The target is a DUF892 family protein from Bacteroidota.

Target sequence: MLKLNIHFSLTSTISDLNKQLQQLPPKKIAEICVRIAKHKKENKELLDYLLNESDDEDGFREKIKAETEQQFQDMNRSNLYLAKKSLRKILRMINKNCRFSGNKETEAILLIHFCKTLKASDIPYYDSQVLINMYANQQKKIATAISKLHEDLQFDYLKEMEFL

Starting nanobody, numbered sequentially along the chain: DVQLVESGGGSVQAGGSLRLSCAASGRLSDFLVLAWFRQAPGKEREFVVAITNIPGFTSYADSVKGRFTISVDNAKDTVYLQMNSLKPEDTAVYYCAANPFLSRREEDFQYWGLGTQVTVSS

Predicted structure:
Amino acid sequence: MLKLNIHFSLTSTISDLNKQLQQLPPKKIAEICVRIAKHKKENKELLDYLLNESDDEDGFREKIKAETEQQFQDMNRSNLYLAKKSLRKILRMINKNCRFSGNKETEAILLIHFCKTLKASDIPYYDSQVLINMYANQQKKIATAISKLHEDLQFDYLKEMEFL
Amino acid sequence: DVQLVESGGGSVQAGGSLRLSCAASGRLSDFLVLAWFRQAPGKEREFVVAITNIPGFTSYADSVKGRFTISVDNAKDTVYLQMNSLKPEDTAVYYCAANPFLSRREEDFQYWGLGTQVTVSS
């Protein structure tokens, strides 16, 4: 006789929460969403993405590219230590927005743009092992994101990466 | 820090086969592109084949398409080159190369083996 091992969590499963939400009127669901958004800044930002950006992913991509370019323009590049801090800040912004989208093509597009922008800058990242590793890690993320796309898209993006 | 060591070269008659191995002293999965290049006497080094480690996309020089096959064993940290239907024109020193970046351009490869001689006689 197989003994059942049941692990009870203090928190309901996502499946259970979804079932409970399906029983609520729309106004109550909206109140819950607002309270979740107020709990944490990133929850508010995710809600804003879902409401205002998710229907226009191309527009979202262009907005994040423009913000990336702006932060490159504004960064202090007087030495590699300060450049490193700024590049990490830019990558945190990109990665956060990739989590909101969940779209692997968006992730590839935004990280390719970051790598192109870095390469086009005057920042001598190749003189720092830390920055070389940071750059390689972004290309690893790009390769993984590309691998999740349809084969036609994989070919196109890998060809674009040849010059990076 | 990482060293690439080629082996499996030798002499073979035209039409024969050889299998080259390239053992890495570190984790091969840290490299996004793995490639073979070759250099014949008196000529510049030339591209033979590359593979993107993930996804496993390959590209071959036209002169070796259909005859050569690259493969990667990340568990053994080894790259292979299976060479079939060898021709005297394939005579060269064969080099294994690795790049932590997605570039397949020769000048962008940062890690190189010392090479293994392949000689194909008529």
């Amino acid at each position: 006789m197989l003994k059942l091992n049941i692990h009870f969590s203090l928190t309901s499963t996502i499946s259970d929460l979804n079932k409970q939400l399906q029983q609520l009127p729309p106004k109550k669901i909206a109140e819950i969403c607002v309270r979740i958004a107020k709990h944490k800044k990133e929850n508010k930002e995710l809600l804003d993405y879902l409401l205002n950006e998710s229907d226009d992913e191309d527009g979202f991509r262009e907005k994040i590219k423009a913000e990336t370019e702006q932060q490159f323009q504004d960064m202090n590049r007087s030495n590699l230590y300060l450049a490193k801090k700024s590049l990490r800040k830019i990558l945190r912004m990109i990665n956060k927005n990739c989590r909101f989208s969940g779209n692997k093509e968006t992730e590839a597009i935004l990280l390719i743009h970051f790598c192109k922008t870095l390469k086009a800058s005057d920042i001598p990242y190749y003189d720092s092992q830390v920055l070389i590793n940071m750059y390689a890690n972004q290309q690893k993320k790009i390769a993984t994101a590309i691998s999740k796309l349809h084969e036609d898209l994989q070919f196109d993006y890998l060809k674009e990466m040849e010059f990076l | 820090d990482v060293q690439l060591v080629e082996s499996g070269g030798g002499s073979v008659q035209a039409g024969g086969s050889l299998r080259l191995s390239c053992a890495a002293s570190g984790r091969l999965s840290d490299f996004l592109v793995l490639a073979w290049f070759r250099q014949a006497p008196g000529k510049e080094r030339e591209f033979v084949v590359a593979i993107t480690n993930i996804p496993g996309f390959t590209s071959y020089a036209d002169s070796v398409k259909g005859r050569f096959t690259i493969s990667v064993d990340n568990a053994k940290d080894t790259v292979y080159l299976q060479m079939n239907s060898l021709k005297p024109e394939d005579t060269a020193v064969y080099y294994c190369a690795a790049n932590p970046f997605l570039s397949r351009r020769e000048e962008d490869f940062q890690y190189w083996g010392l090479g293994t001689q392949v000689t194909v006689s008529s």

All structures and effects of changes described here are inferred from computed models, and none is measured.

## Design 1

What happens when the binder's Phe57, in CDR2, and Asp108, in CDR3, both change to Arg?

Prediction: Predicted affinity is far higher than at the start. Phe57 lies against target Phe155 and Leu158; Arg57 keeps the leucine contact and forms a salt bridge with target Glu151. Asp108 has no steady partner, whereas Arg108 hydrogen-bonds to the backbone of target Phe163 and Leu164, despite the like charge of target Lys119 nearby. Binder Leu102 also gains contact with target Leu158, and binder Arg104 a backbone hydrogen bond to target Glu162.

Long, positive side chains seem to suit this acidic end of the target, though the credit cannot be divided here. Both changes carry forward, and this design becomes the incumbent, the best so far.

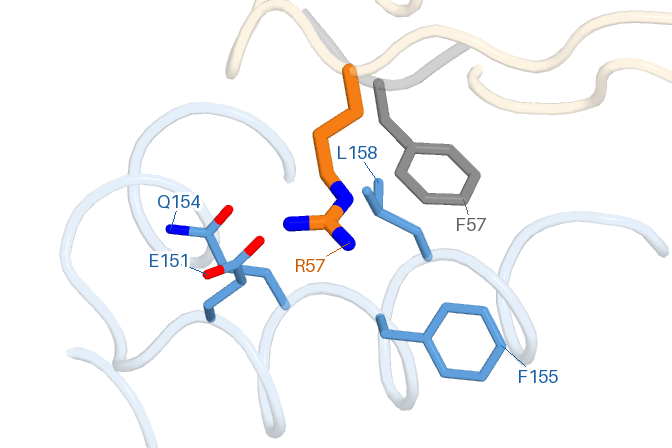
Phe57 to Arg beside target Glu151, Phe155 and Leu158, with the old side chain gray, the new one orange and target residues blue. The close-ups each come from a single predicted structure, whose polar contacts are dashed; the description keeps to bonds found in a majority of the models.

## Design 2

How does the incumbent respond to Arg104 to Glu in CDR3?

Prediction: Predicted binding is weaker. The backbone hydrogen bond to target Glu162 survives, but the salt bridge to that residue gives way to two negative charges close together. Repulsion probably explains the loss, which new contacts from binder Thr52 and Arg57 to target Leu158 and Phe155 do not offset.

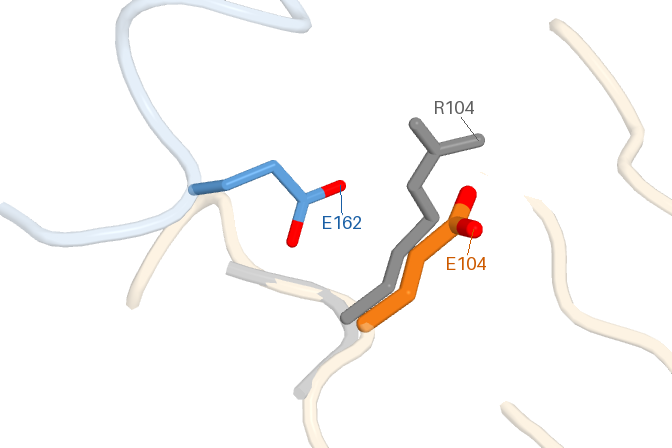
Arg104 to Glu beside target Glu162.

## Design 3

What follows from Pro55 to Arg in CDR2, together with Ser103 to Asn in CDR3?

Prediction: The design ranks far lower, and no reliable bound arrangement emerges. In the incumbent, Pro55 rests on target Ser147, Gln154 and Leu158, and Ser103 hydrogen-bonds to the backbone of target Glu162. Both replacements are larger, and losing proline also frees the loop's backbone, so either could disturb the fit.

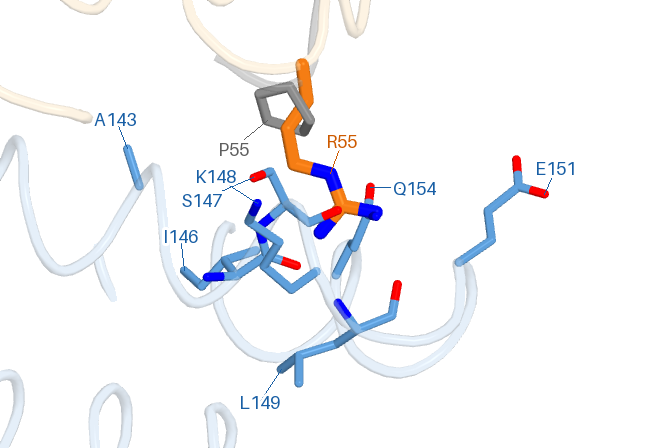
Pro55 to Arg, overlaid on the incumbent's pose, near target Ile146, Ser147 and Gln154.

## Design 4

What is the effect of Leu102 to Val in CDR3?

Prediction: Predicted affinity falls sharply, leaving the binder's position uncertain. Leu102 makes a backbone hydrogen bond to target Gln139 and sets its side chain among target Ala143, Leu158 and Met161. Valine is also hydrophobic, but it is shorter and branches next to the backbone, so it probably cannot fill this patch.

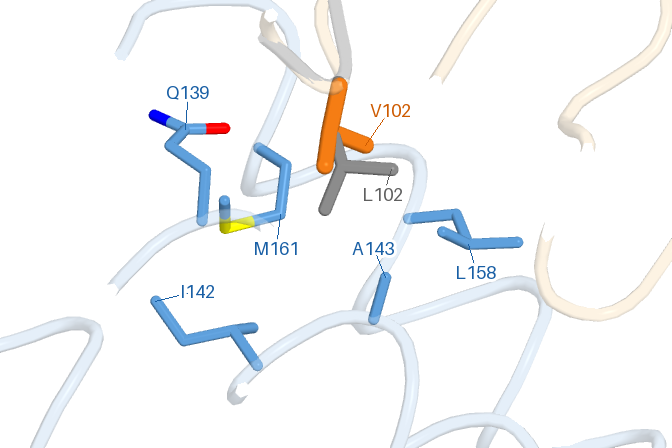
Leu102 to Val among target Gln139, Ala143, Leu158 and Met161.

## Design 5

How do Leu102 to His and Gln110 to Ile, both in CDR3, compare with the incumbent?

Prediction: Predicted binding is much weaker, with no dependable model of the complex. Histidine offers a flat, polar ring to the nonpolar patch that leucine occupies. Gln110 only grazes target Tyr126, which makes position 102 the likelier cause, although the pair does not separate them.

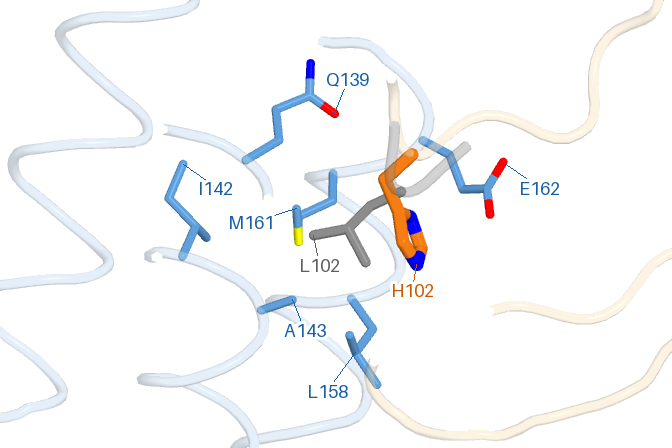
Leu102 to His near target Ala143, Leu158 and Met161.

## Design 6

Where does a design with the CDR3 changes Phe101 to His and Arg104 to Asn rank?

Prediction: It ranks far lower, and its docking is unresolved. Phe101 lies on target Tyr135, Ala136 and Gln139, where histidine would be a more polar neighbor. Neutral asparagine cannot keep the salt bridge from Arg104 to target Glu162. Neither change can be blamed individually.

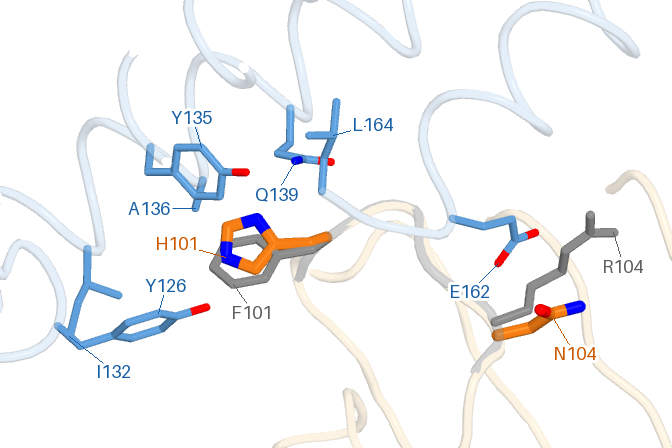
Phe101 to His and Arg104 to Asn, overlaid on the incumbent's pose, with target Tyr135, Ala136, Gln139 and Glu162.

## Design 7

What does Ser103 to Arg do on its own?

Prediction: Predicted affinity is far lower, and the binder finds no convincing placement. Serine sits against target Glu162 and hydrogen-bonds to its backbone. An arginine near a glutamate may look attractive, but this close approach probably needs a small side chain more than an opposite charge.

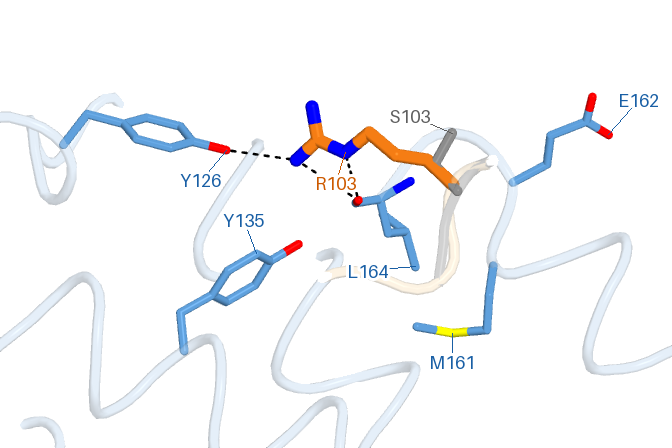
Ser103 to Arg near target Tyr135, Met161 and Glu162.

## Design 8

What comes of Leu32 to Ile in CDR1, combined with Phe101 to Val in CDR3?

Prediction: Predicted affinity drops steeply, and the bound arrangement is in doubt. In the incumbent, Leu32 touches target Gln139 and Lys140, while Phe101 covers the neighboring Tyr135 and Ala136 as well as Gln139. Both replacements branch next to the backbone, which could alter loop shape, but their separate effects are unknown.

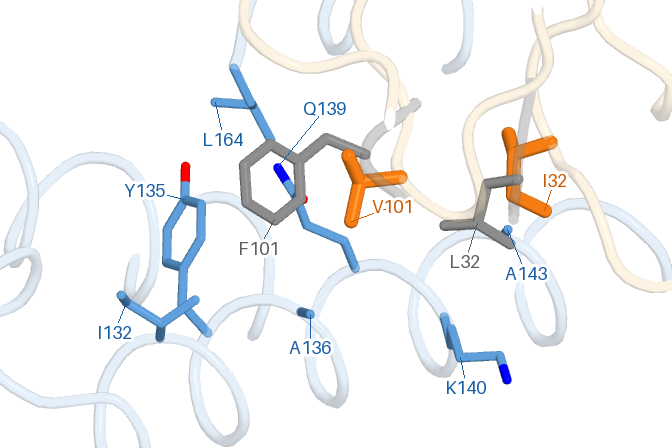
Phe101 to Val and Leu32 to Ile near target Tyr135, Ala136, Gln139 and Lys140.

## Design 9

How does Arg105 to Ile, in CDR3, affect the ranking?

Prediction: The design ranks about the same, and the incumbent stays. Isoleucine rests on target Glu162 and Phe163 just as arginine does, which suggests that this position supplies packing and has little need of charge. Binder Arg108 loses its hydrogen bond to the backbone of target Leu164, with no evident net cost.

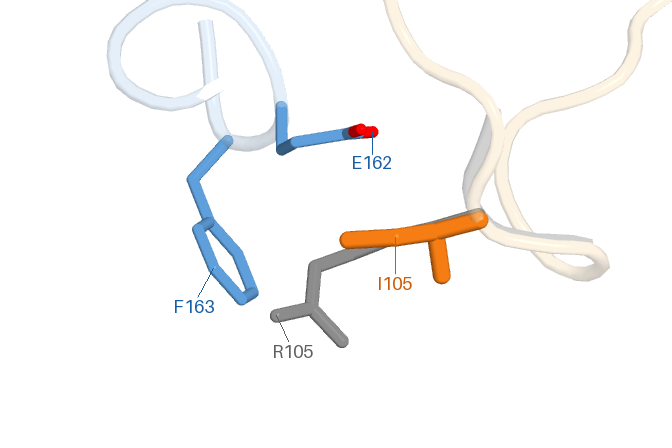
Arg105 to Ile beside target Glu162 and Phe163.

## Design 10

What happens with Phe101 to Tyr plus Ser103 to Leu?

Prediction: Predicted binding is far weaker, and no trustworthy pose remains. Tyrosine adds a hydroxyl to the ring lying on target Tyr135 and Ala136. Leucine removes the hydroxyl that bonds to the backbone of target Glu162 and adds bulk. Design 7 makes position 103 a plausible culprit, without clearing the tyrosine.

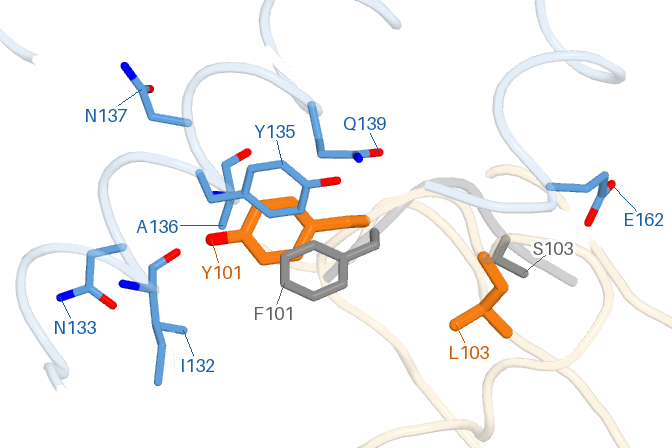
Phe101 to Tyr and Ser103 to Leu, overlaid on the incumbent's pose, with target Tyr135, Ala136 and Glu162.

## Design 11

What is the result of Arg108 to His in CDR3?

Prediction: Predicted affinity falls a long way. Histidine only brushes target Glu162 and gives up the hydrogen bonds to the backbone of target Phe163 and Leu164. Binder Arg104 also loses its backbone bond to target Glu162. Arginine's reach and hydrogen-bond donors seem to secure the end of the target chain, outweighing any repulsion from target Lys119.

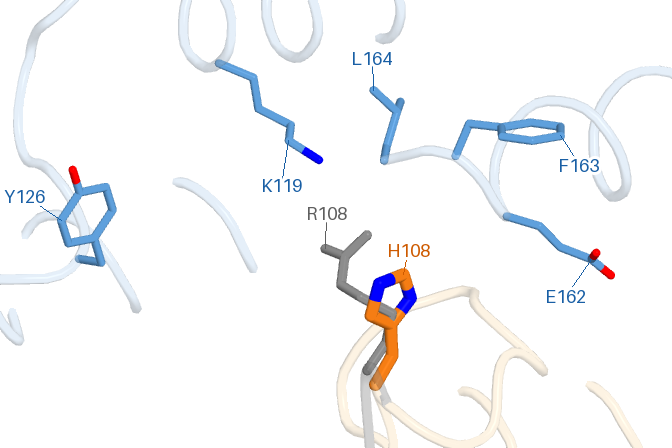
Arg108 to His near target Lys119, Glu162, Phe163 and Leu164.

## Design 12

How does the pairing of Leu102 to Ile with Arg105 to Val fare?

Prediction: It ranks far below the incumbent, with no settled binding position. Valine may cover less of target Glu162 and Phe163 than Arg105 does, but the similar isoleucine is tolerated there in design 9. Suspicion therefore falls on Ile102, which matches leucine in size yet branches earlier and may fit target Ala143, Leu158 and Met161 poorly.

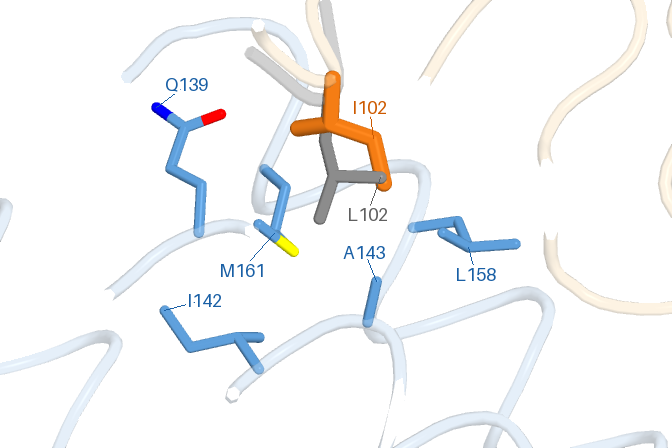
Leu102 to Ile among target Ile142, Ala143, Leu158 and Met161.

## Design 13

What do Leu32 to Trp in CDR1 and Pro55 to Gln in CDR2 do together?

Prediction: Predicted affinity is much lower, and the complex cannot be modelled with confidence. Tryptophan may crowd target Gln139 and Lys140, where leucine fits. Glutamine replaces the compact, rigid ring resting on target Ser147, Gln154 and Leu158 with a flexible polar chain. Either could be responsible.

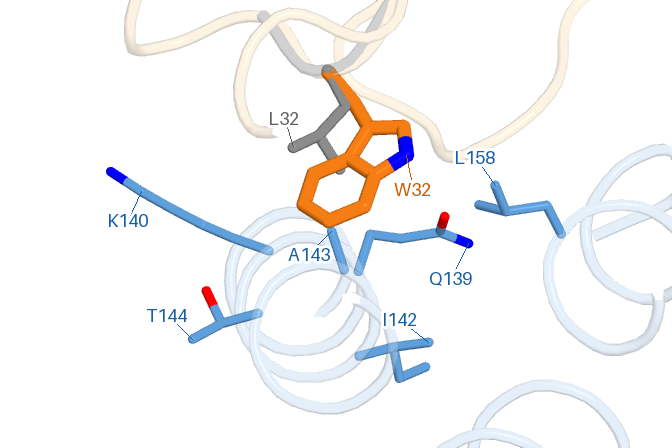
Leu32 to Trp, overlaid on the incumbent's pose, near target Gln139, Lys140 and Ala143.

## Design 14

What follows from Pro100 to Arg in CDR3?

Prediction: Predicted affinity rises. Proline makes only glancing contact with target Gln139, whereas arginine lies along target Ala136 and hydrogen-bonds to target Asn133. Its long chain and polar tip apparently extend the interface along this helix, at a position with little contact to lose. The change is kept in a new incumbent.

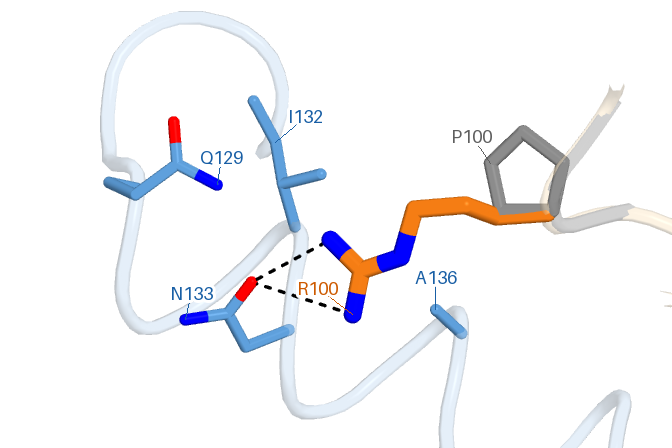
Pro100 to Arg near target Gln129, Asn133 and Ala136.

## Design 15

How does this incumbent respond to Asn53 to Glu in CDR2, with Phe101 to Gly in CDR3?

Prediction: Predicted binding is stronger. Position 53 has no steady target contact before or after. Glycine gives up the ring's packing on target Tyr135 and Ala136 and scarcely meets target Gln139, while binder Arg57 gains a hydrogen bond to the backbone of target Glu151.

These contacts do not readily explain the gain. Glycine might let the loop settle around Arg100, but neither change is tested alone. The ring is evidently dispensable here, so lost aromatic packing is a doubtful explanation for designs 6 and 8. Both changes enter the new incumbent.

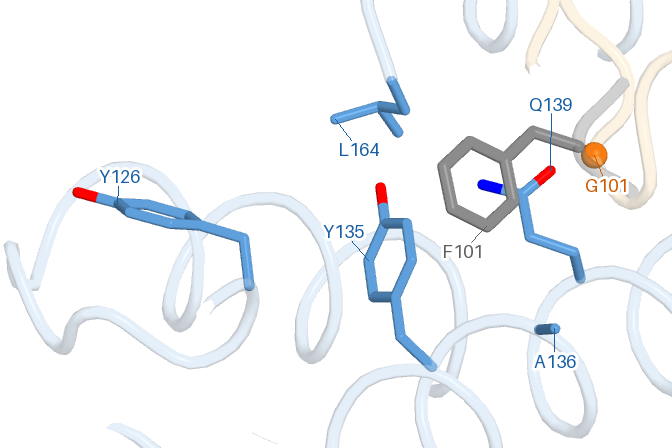
Phe101 to Gly near target Tyr135, Ala136 and Gln139.

## Design 16

What is the effect of Ser103 to Leu alongside Arg105 to Lys?

Prediction: Predicted affinity falls heavily, and the binder's placement becomes unreliable. Lysine keeps a long, positive chain at the position facing target Glu162 and Phe163. Leucine cannot make serine's hydrogen bond to the backbone of target Glu162 and is the likelier cause, in line with design 10.

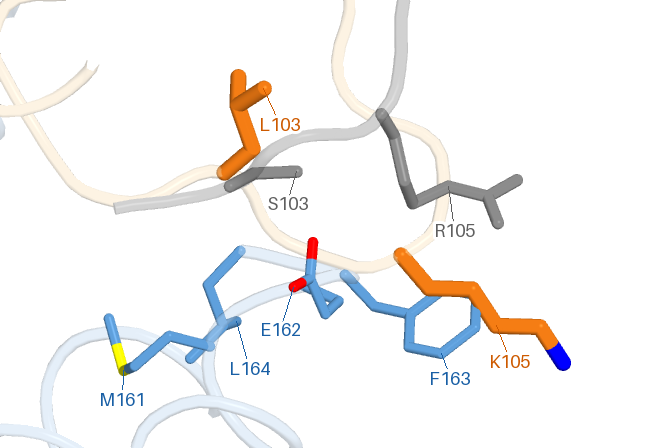
Ser103 to Leu and Arg105 to Lys, overlaid on the incumbent's pose, near target Met161, Glu162 and Phe163.

## Design 17

Where do Ser103 to Trp and Arg105 to Ser leave the binder?

Prediction: The design ranks far lower, without a credible bound pose. Tryptophan brings a large ring to serine's close contact with target Glu162, while Ser105 offers little surface to target Phe163. Both may contribute, and the result agrees with every other enlargement at position 103.

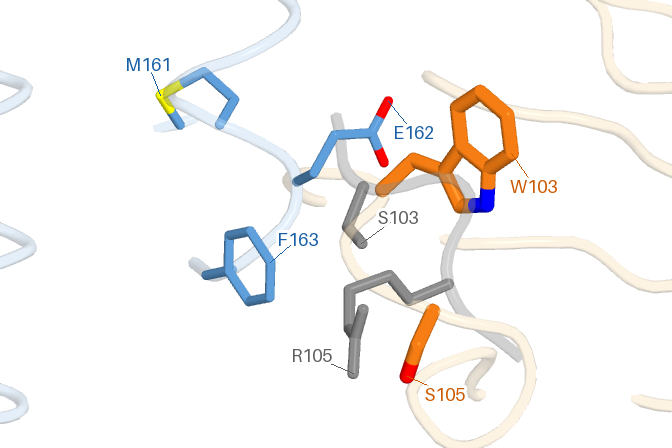
Ser103 to Trp and Arg105 to Ser, overlaid on the incumbent's pose, near target Met161, Glu162 and Phe163.

## Design 18

What happens with Leu32 to Ile in CDR1 and Arg57 to Asp in CDR2?

Prediction: Predicted affinity is lower. Ile32 keeps leucine's contacts with target Gln139, Lys140 and Ala143. Asp57 touches target Leu158 but loses arginine's hydrogen bonds to target Gln154 and the backbone of target Glu151.

Neighboring contacts shift too. Binder Ser29 gains a backbone hydrogen bond to target Lys140, and binder Pro55 moves from target Gln154 toward Ala143 and Ile146. Binder Ile54 and Leu102 lose touch with target Ala143 and Leu158, respectively. The short, negative aspartate is the more probable cause, though it is not tested alone.

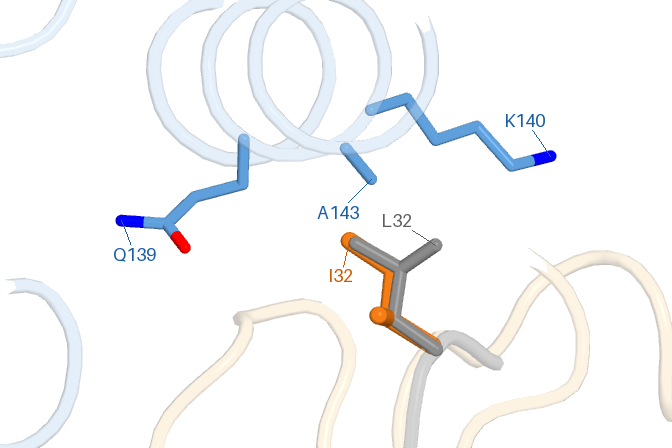
Leu32 to Ile beside target Gln139, Lys140 and Ala143.

## What the predictions favor

Design 15 is the best overall, with a confidently modelled interface and far higher predicted affinity than the start. It carries Asn53 to Glu, Phe57 to Arg, Pro100 to Arg, Phe101 to Gly and Asp108 to Arg.

Its sequence: DVQLVESGGGSVQAGGSLRLSCAASGRLSDFLVLAWFRQAPGKEREFVVAITEIPGRTSYADSVKGRFTISVDNAKDTVYLQMNSLKPEDTAVYYCAANRGLSRREERFQYWGLGTQVTVSS

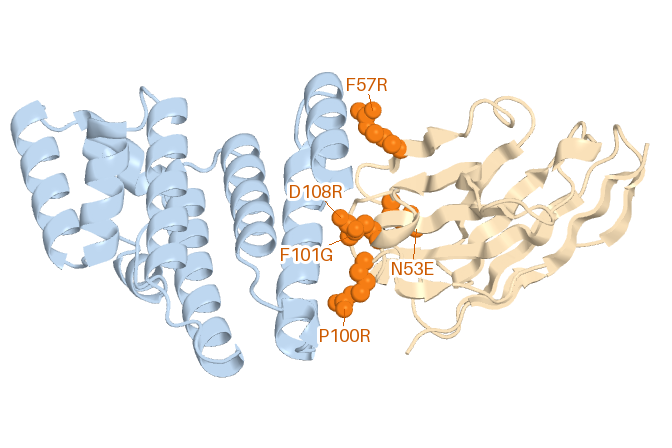
The final complex, with the target pale blue, the binder pale orange and side chains that differ from the start as orange spheres.

The predictions favor a closely fitted CDR3. Position 102 wants leucine, on target Ile142, Ala143, Leu158 and Met161, and position 103 wants a small hydrogen-bonding serine against the backbone of target Glu162. Arginines suit the polar surroundings: at 104 for target Glu162, at 108 for the backbone of target Phe163, at 100 for target Asn133, and at 57 for target Glu151 and Gln154.

Position 105 accepts arginine or isoleucine, and 101 can be glycine, at least alongside Arg100 and Glu53. Leu32 and Pro55 supply packing and are reasonable to keep, though neither is changed alone. The predictions argue against shortening or reshaping Leu102, enlarging Ser103, replacing Arg108 with histidine, and placing a negative charge at 104 or, probably, at 57.